Student: What is the starting design, and how does it sit on its target?

Tutor: It is a nanobody against a bacterial plasmid stabilization protein. All structures and binding outcomes here are computed, with nothing measured.

Student: I have these sequences, with the nanobody numbered sequentially along its chain.

Target: MNIEFTKRFRKEFHQLANIGNLAVLVNNAIENILTAKTVSEIKNLKKMTGYKDYYRIRVGSYRIGVKIVNSTVIFSVFDHRKDIYKRFP

Starting nanobody: QVQLVESGGGLVQAGGSLRLSCTASGYIPSIPVMAWYRQAPGKERELVAAILGSVFPIYADSVKGRFTISRDNTKNTVSLQMDSLKPEDTAVYYCNAVGTLRGETEASHFWGQGTQVTVSS

Predicted complex (target, then binder):
Amino acid sequence: MNIEFTKRFRKEFHQLANIGNLAVLVNNAIENILTAKTVSEIKNLKKMTGYKDYYRIRVGSYRIGVKIVNSTVIFSVFDHRKDIYKRFP
Amino acid sequence: QVQLVESGGGLVQAGGSLRLSCTASGYIPSIPVMAWYRQAPGKERELVAAILGSVFPIYADSVKGRFTISRDNTKNTVSLQMDSLKPEDTAVYYCNAVGTLRGETEASHFWGQGTQVTVSS
């Protein structure tokens, strides 16, 4: 599947992540999506209840908020698990 | 053991360009993240750019728009294209590879020996 990154995701990742374990985990999620043919093949994915096309991906104690449309996964937000629901979608 | 070999450093006039290259060799199952750091005399080492896999680059604000990081997934080679160079870009540039060794939960960092970049006014 294809991947796009929003400005918000880039900013939040840069603020929260050092180049270390978290960057490795985020890359593992990226590689999983690039090789996935369908949404069901994406690991650690959960649908956001009450929202069409919105999901979250677990990466350690953090979450990637994504929108999935037309075989493209849009990395939209990046936040700690306890905070992701406050601002996404 | 992972070895990183840097090349492409040198002396250049302000406004010029250089391309740094770094190849990872030795046994490593995968290298999910590669990066460039730099250290000027009397200053702390700072991140210049990183790339997650080959698709997600990160840049320091001071180099954004002037430097481009790229990676060839098939060769474990990371490059840094440096355009519009300024005297303040003068530093030793270090290649960094980041990955989790088999059976480990924490990432390990591997470093090159550095290549000098000097930008004259």

Which parts meet?

Tutor: The binder's CDR2 lays L52, F56 and I58 over a largely hydrophobic patch around target F13, while its G53 backbone hydrogen-bonds to target N27. In CDR1, P32 and V33 rest on the target helix carrying A23, V24 and N27. Framework L47 and CDR2's A50 meet I19 in a target loop. From CDR3, H109 hydrogen-bonds to that isoleucine's backbone, and the A107 backbone bonds to target N21. Each step makes substitutions in the running best, initially this design.

Student: What does H109W do?

Tutor: It is expected to hurt. Histidine's hydrogen bond to the target's I19 backbone disappears, tryptophan leans on target N18 instead, and the binder changes position. The larger ring probably cannot reproduce that bond's geometry.

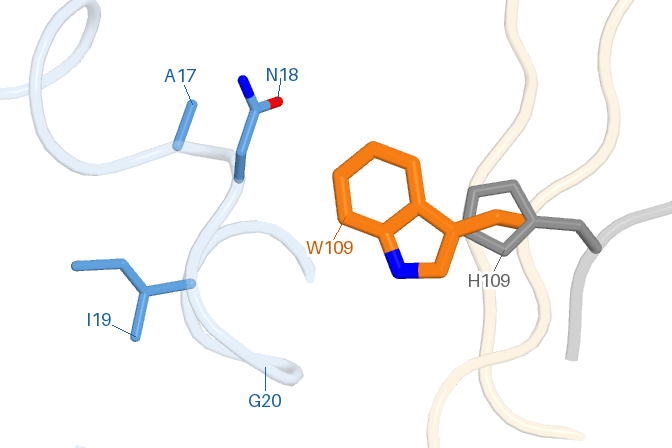
H109W beside target N18 and I19, with the old side chain gray, the new one orange and target residues blue. Here and below, any dashes link polar atoms that lie close in one sampled model; only those that persist from model to model count as bonds in the text.

Student: And G53L+F56Y, in CDR2?

Tutor: Predicted affinity falls sharply. No reliable arrangement emerges for the complex, so the new contacts are unknown. Leucine adds bulk where glycine bonded to target N27, and tyrosine brings a hydroxyl toward target F5, F9 and F13. Either could be responsible.

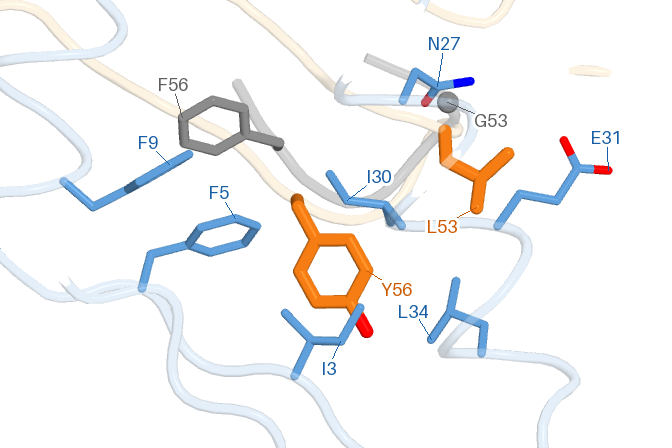
G53L+F56Y with target F5, F9, N27 and I30.

Student: How does N96D fare?

Tutor: It ranks about the same, so the starting design stays. This CDR3 residue only grazes target I19 as either asparagine or aspartate, which may be why the added charge matters little.

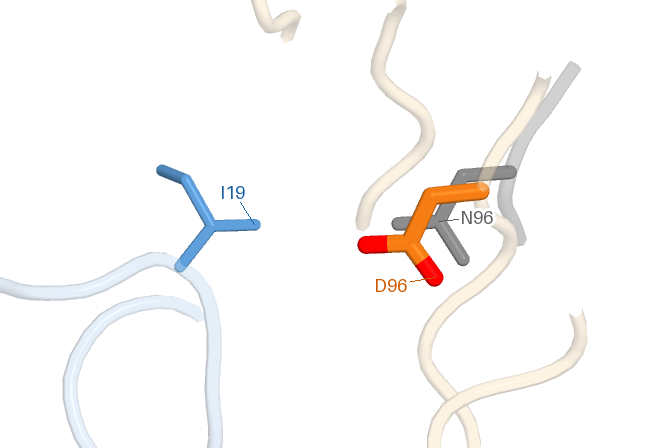
N96D near target I19.

Student: What about F56L?

Tutor: The calculation favors it, and it becomes the running best. Phenylalanine lay against target F5, F9, R10 and F13. Leucine keeps F5 and F13 and reaches target I30, while binder V55 now meets F5 too. A smaller, flexible hydrophobic side chain seems to fit better among these rings.

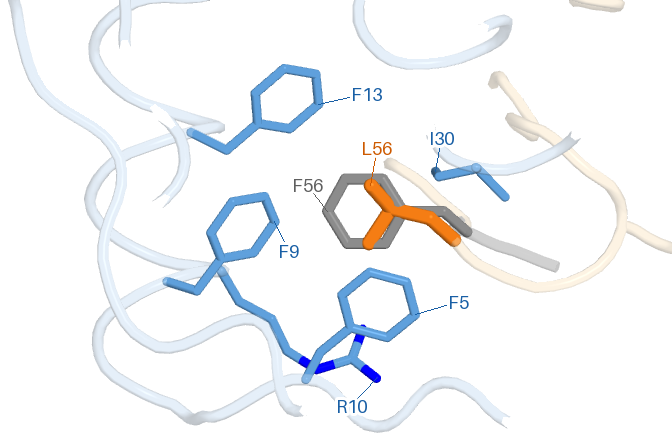
F56L among target F5, F9, R10, F13 and I30.

Student: Building on that, V33Q+L52I?

Tutor: That ranks far worse. The binder repositions: residue 52 trades target F13, A23, V26 and N27 for F5 and I30, and residue 33 leaves target V24, hydrogen-bonding to N27 and touching L34. Binder L47 and A50 both lose target I19. The new bond apparently cannot repay the disrupted packing, though neither substitution can be singled out.

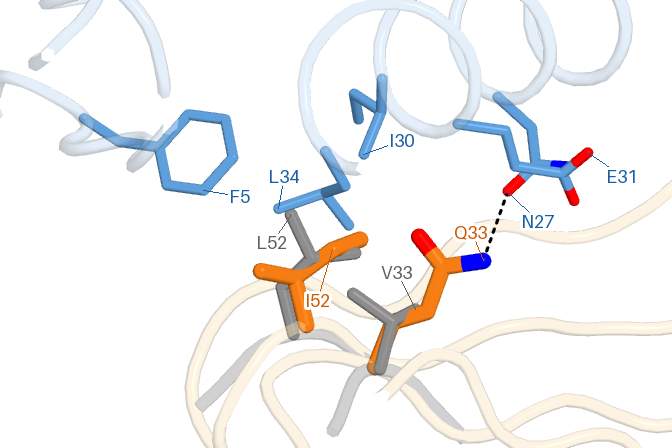
V33Q+L52I with target F5, N27, I30 and L34, the old binder overlaid on the new pose.

Student: What happens with H109T?

Tutor: It is expected to hurt badly. Threonine makes no lasting contact with the target, so the bond to the I19 backbone goes. Binder A50 also loses target I19, and A107 loses target N21. With both a larger and a smaller replacement disfavored, histidine's reach and hydrogen bonding seem to secure this edge.

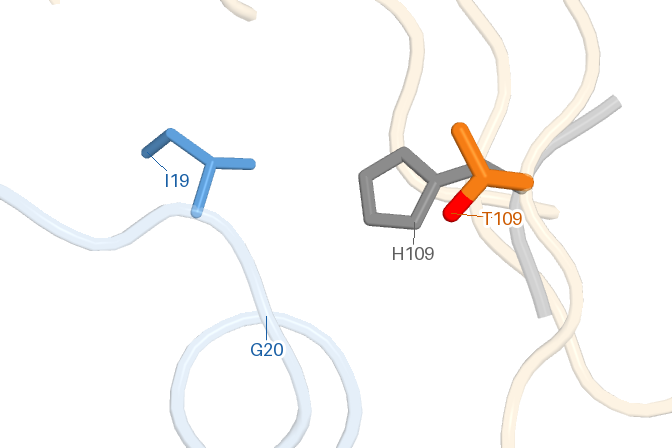
H109T beside target I19 and G20.

Student: And L52G alone?

Tutor: The calculation strongly disfavors it, and cannot place the binder with confidence. Leucine spanned target F13, A23, V26 and N27, and glycine has no side chain to fill that space. This suggests that residue 52 is a central anchor.

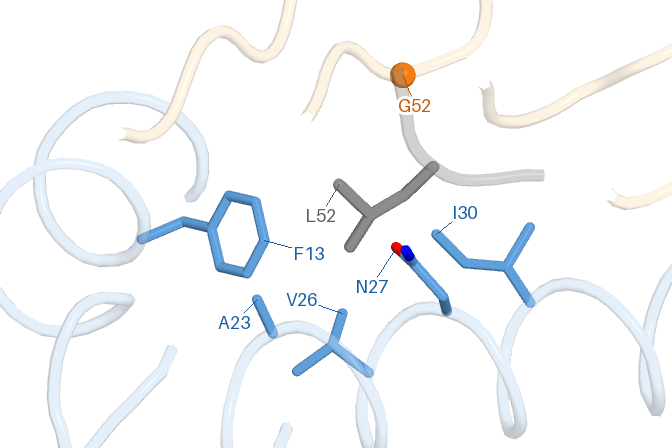
L52G with target F13, A23, V26, N27 and I30.

Student: How about L56Q?

Tutor: Predicted affinity drops steeply. Of leucine's target partners F5, F13 and I30, glutamine keeps only F5. The binder moves, losing its L47 and A50 contacts with target I19 and bringing its K64 near the like-charged target R10. A polar amide is probably a poor match for this oily patch.

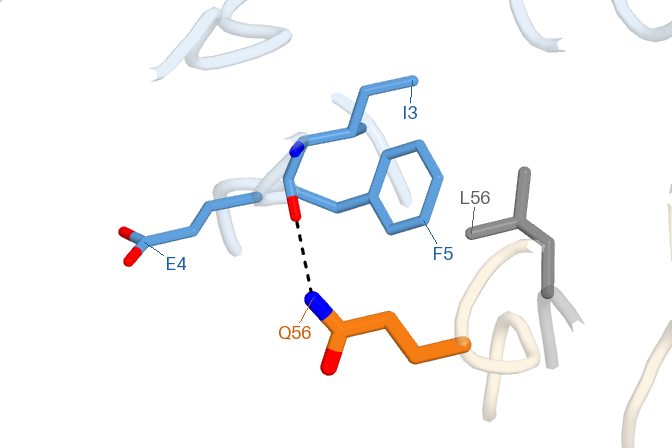
L56Q near target I3, E4 and F5, the old binder overlaid on the new pose.

Student: What comes of S30R+G99F?

Tutor: This pair ranks better and joins F56L in the running best. Before and after, binder residue 30 in CDR1 only brushes target N28, and residue 99 in CDR3 only brushes target V24. The contacts don't explain the gain, and neither substitution is tried alone.

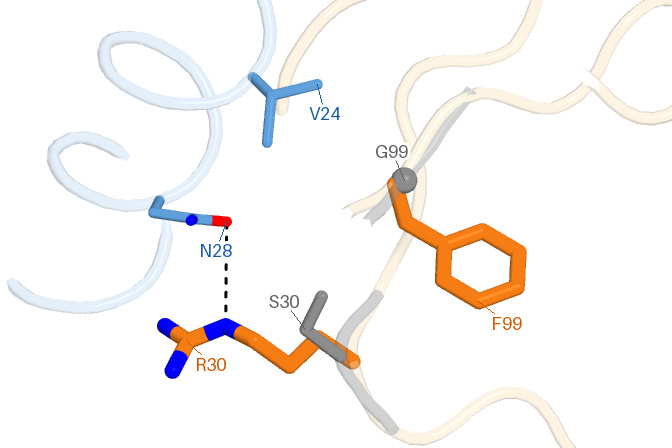
S30R+G99F near target V24 and N28.

Student: Does E104R change anything?

Tutor: Predicted affinity is essentially unchanged, and it is not kept. Neither side chain at this CDR3 position stays in touch with the target, consistent with a charge reversal going unnoticed.

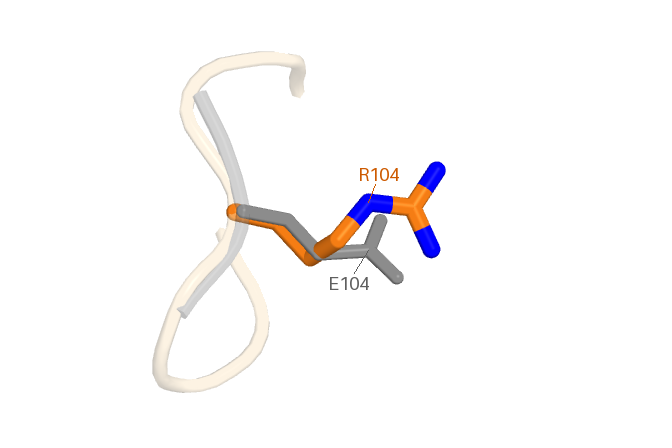
E104R, with no target residue close enough to draw.

Student: And P57I+T100R?

Tutor: Together they are expected to hurt. Residue 57 in CDR2 skims target R10 either way, and residue 100 in CDR3 skims target V24, adding L25 as arginine. Such faint contacts offer no clear explanation. Losing proline's rigidity is one possibility.

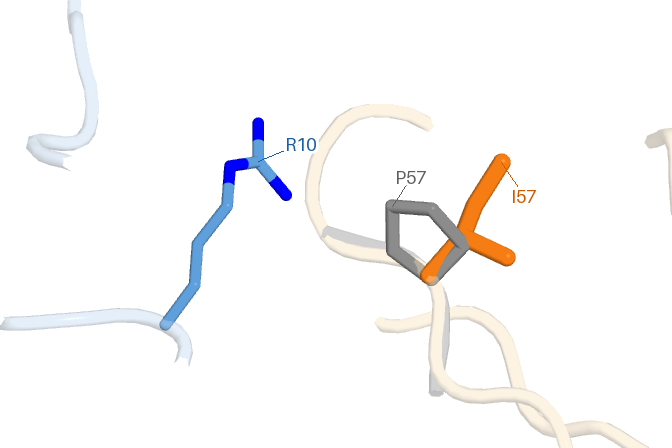
P57I near target R10.

Student: What does L56V do?

Tutor: It ranks worse. In the running best, leucine touches target F5, F9, F13 and I30. Valine keeps F5 and I30 and adds L34, but loses F9 and F13 as the binder slides. Binder R30 gains a salt bridge with target E31, while binder I31 loses its backbone bond to target N27. Valine is hydrophobic but perhaps too short to span the patch.

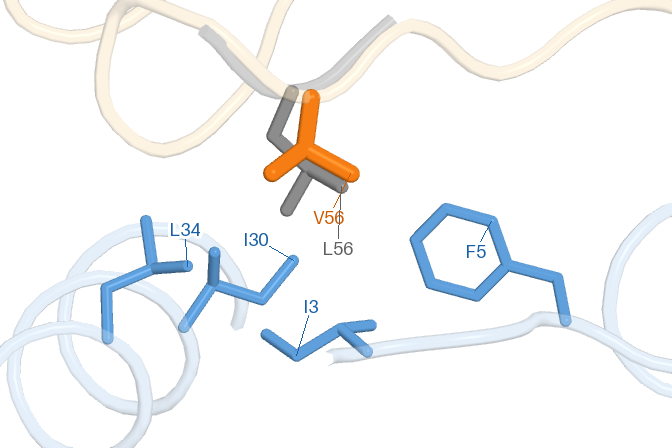
L56V with target I3, F5, I30 and L34, the old binder overlaid on the new pose.

Student: What about P32A, in CDR1?

Tutor: It is disfavored by the calculation. Alanine actually sits against target V24 and N27, where proline in the running best only grazes N27. But its neighbors suffer: binder I31 loses its bond to target N27 and its contact with E31, and binder V33 loses target V24. Proline may serve mainly to shape the loop.

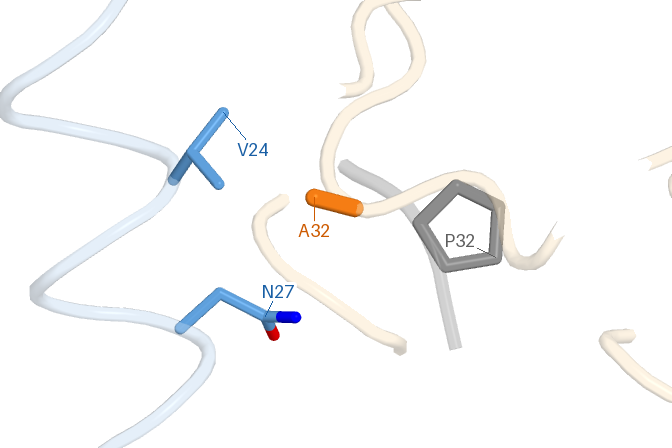
P32A beside target V24 and N27.

Student: How does V33P+A50V turn out?

Tutor: Predicted affinity falls. Proline keeps target V24 and N27 but exchanges I19 for A23, and valine at 50 meets I19 as alanine did. Meanwhile binder L52 loses target A23 and N27, and L56 loses target F13. The cost may lie in disturbing those central leucines, through either substitution.

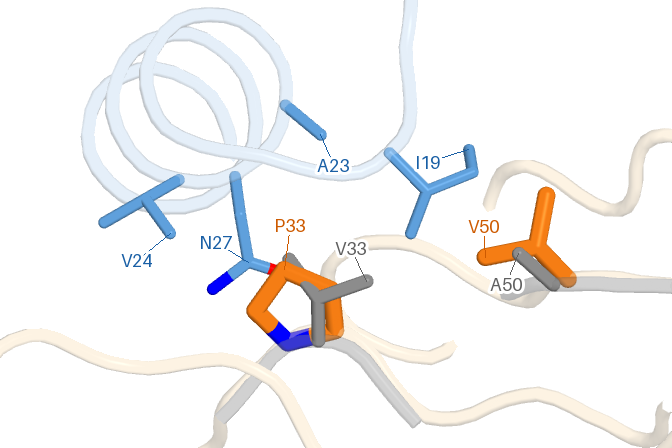
V33P+A50V with target I19, A23, V24 and N27.

Student: And L52F?

Tutor: It ranks about level, so leucine stays. Phenylalanine retains target F13, A23 and N27, and swaps V26 for I19, which binder A50 loses. Set beside the glycine result, this suggests that the site needs hydrophobic bulk but accepts more than one shape.

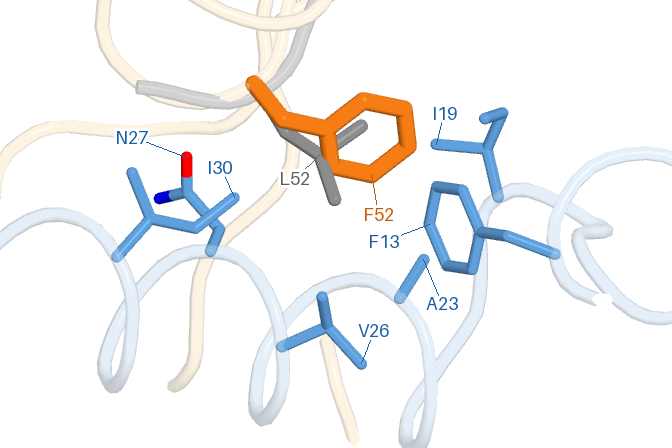
L52F among target F13, I19, A23, V26 and N27.

Student: What of L52E+P57F?

Tutor: That pair ranks far worse, with no dependable model of the complex. Glutamate would put a charge where leucine lay against target F13, A23 and V26, a plausible cause. But the peripheral proline near target R10 changes too, so the blame is uncertain.

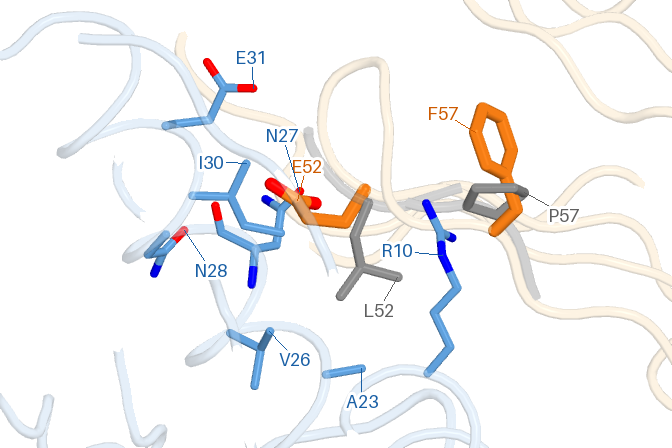
L52E+P57F with target R10, A23, V26 and N27, the variant overlaid on the earlier design's pose.

Student: And G53L+L56R?

Tutor: It is expected to hurt greatly, and the binder's placement is again unresolved. Arginine would bring charge into leucine's site among target F5, F9, F13 and I30, while leucine at 53 could crowd the helix near target N27. Both pairs containing G53L fare badly, but both also alter residue 56.

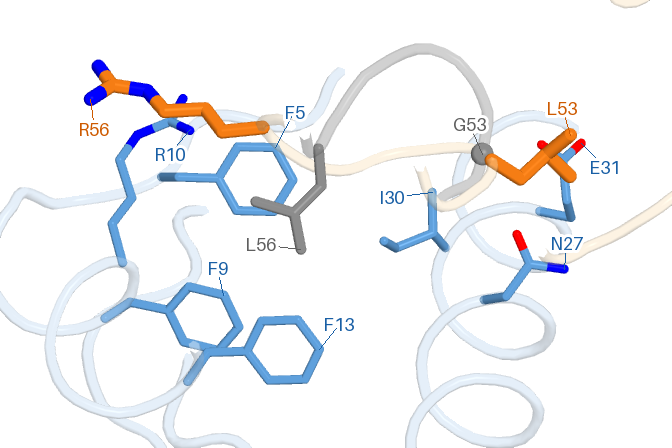
G53L+L56R with target F5, F9, F13, N27 and I30, the variant overlaid on the earlier design's pose.

Student: What happens with G53S?

Tutor: Predicted affinity rises, making this the new running best. Serine preserves glycine's backbone bond to target N27, nestles against target I30 and E31, and adds a hydrogen bond to E31. Its small hydroxyl-bearing side chain seems able to reach the carboxylate without displacing the loop.

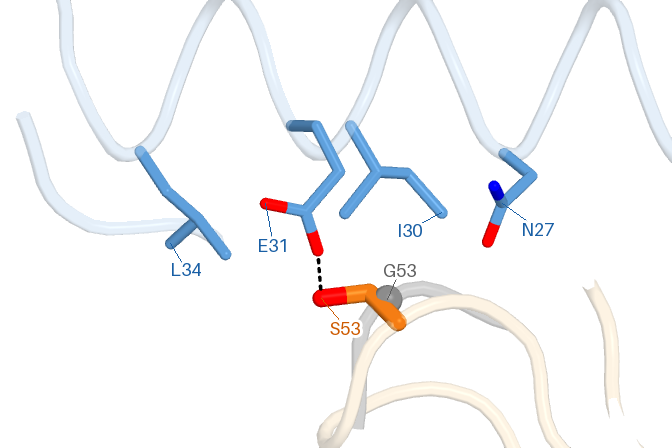
G53S beside target N27, I30, E31 and L34.

Student: How does V55I+Y59F compare?

Tutor: The calculation has no real preference, and the CDR2 pair is not adopted. Isoleucine extends valine's contact with target F5 to I3, I30 and L34. Residue 59 goes from brushing target H14 to bonding with it through the backbone. However, binder L52 loses target I30, and E106 loses a hydrogen bond to target N21. Gains and losses may cancel.

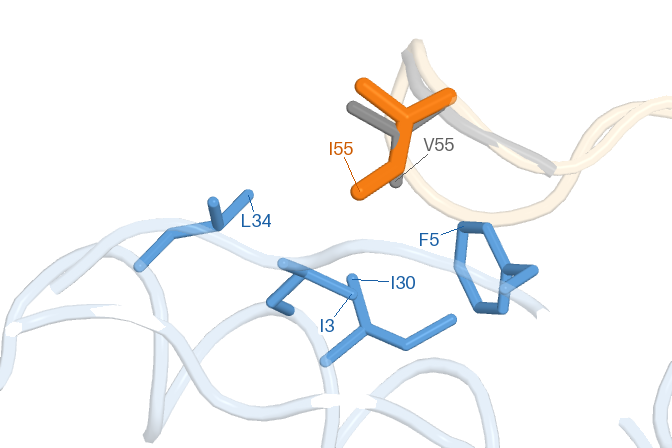
V55I with target I3, F5, I30 and L34.

Student: Which design is best overall?

Tutor: The one carrying S30R+G53S+F56L+G99F. It ranks far better than the start, and its interface is predicted with confidence.

Final nanobody: QVQLVESGGGLVQAGGSLRLSCTASGYIPRIPVMAWYRQAPGKERELVAAILSSVLPIYADSVKGRFTISRDNTKNTVSLQMDSLKPEDTAVYYCNAVFTLRGETEASHFWGQGTQVTVSS

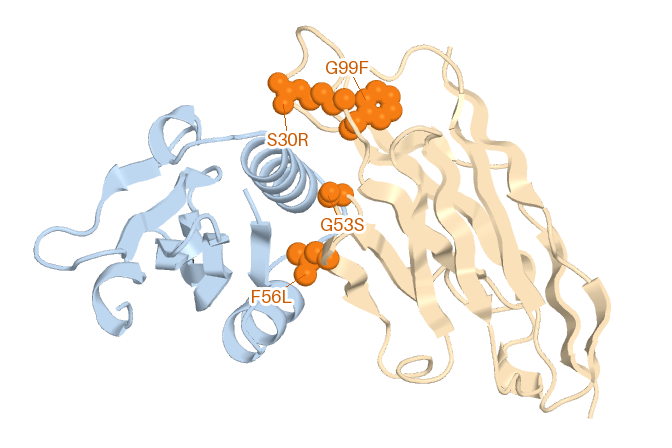
The whole final complex, with the target pale blue, the binder pale orange and side chains that differ from the start as orange spheres.

Student: So what does this target want from a binder?

Tutor: The predictions favor a hydrophobic CDR2 core covering target F5, F13, A23, V26 and I30. Binder position 52 needs bulk, with leucine and phenylalanine about equal. At 56, leucine is the best residue tried, and V55 and I58 flank it.

Hydrogen bonds surround that core. The predictions favor serine at 53, bonding to target N27 and E31, and histidine at 109, bonding to the target's I19 backbone. The best design also bonds to target N27 through its I31 backbone and to N21 through E106 and A107, while L47 and A50 cover target I19. It keeps proline at 32, apparently for loop shape, and valine at 33 against target V24. R30 and F99 are favored as a pair, for unclear reasons.

The calculations argue against emptying position 52, shortening 56 to valine or making it polar, and replacing H109 or P32. Charges at 52 or 56 and bulk at 53 also look risky, though that evidence comes only from paired substitutions. Charge changes at the outlying positions 96 and 104 bring no predicted gain, and extra contacts promise little when they cost the ones already in place.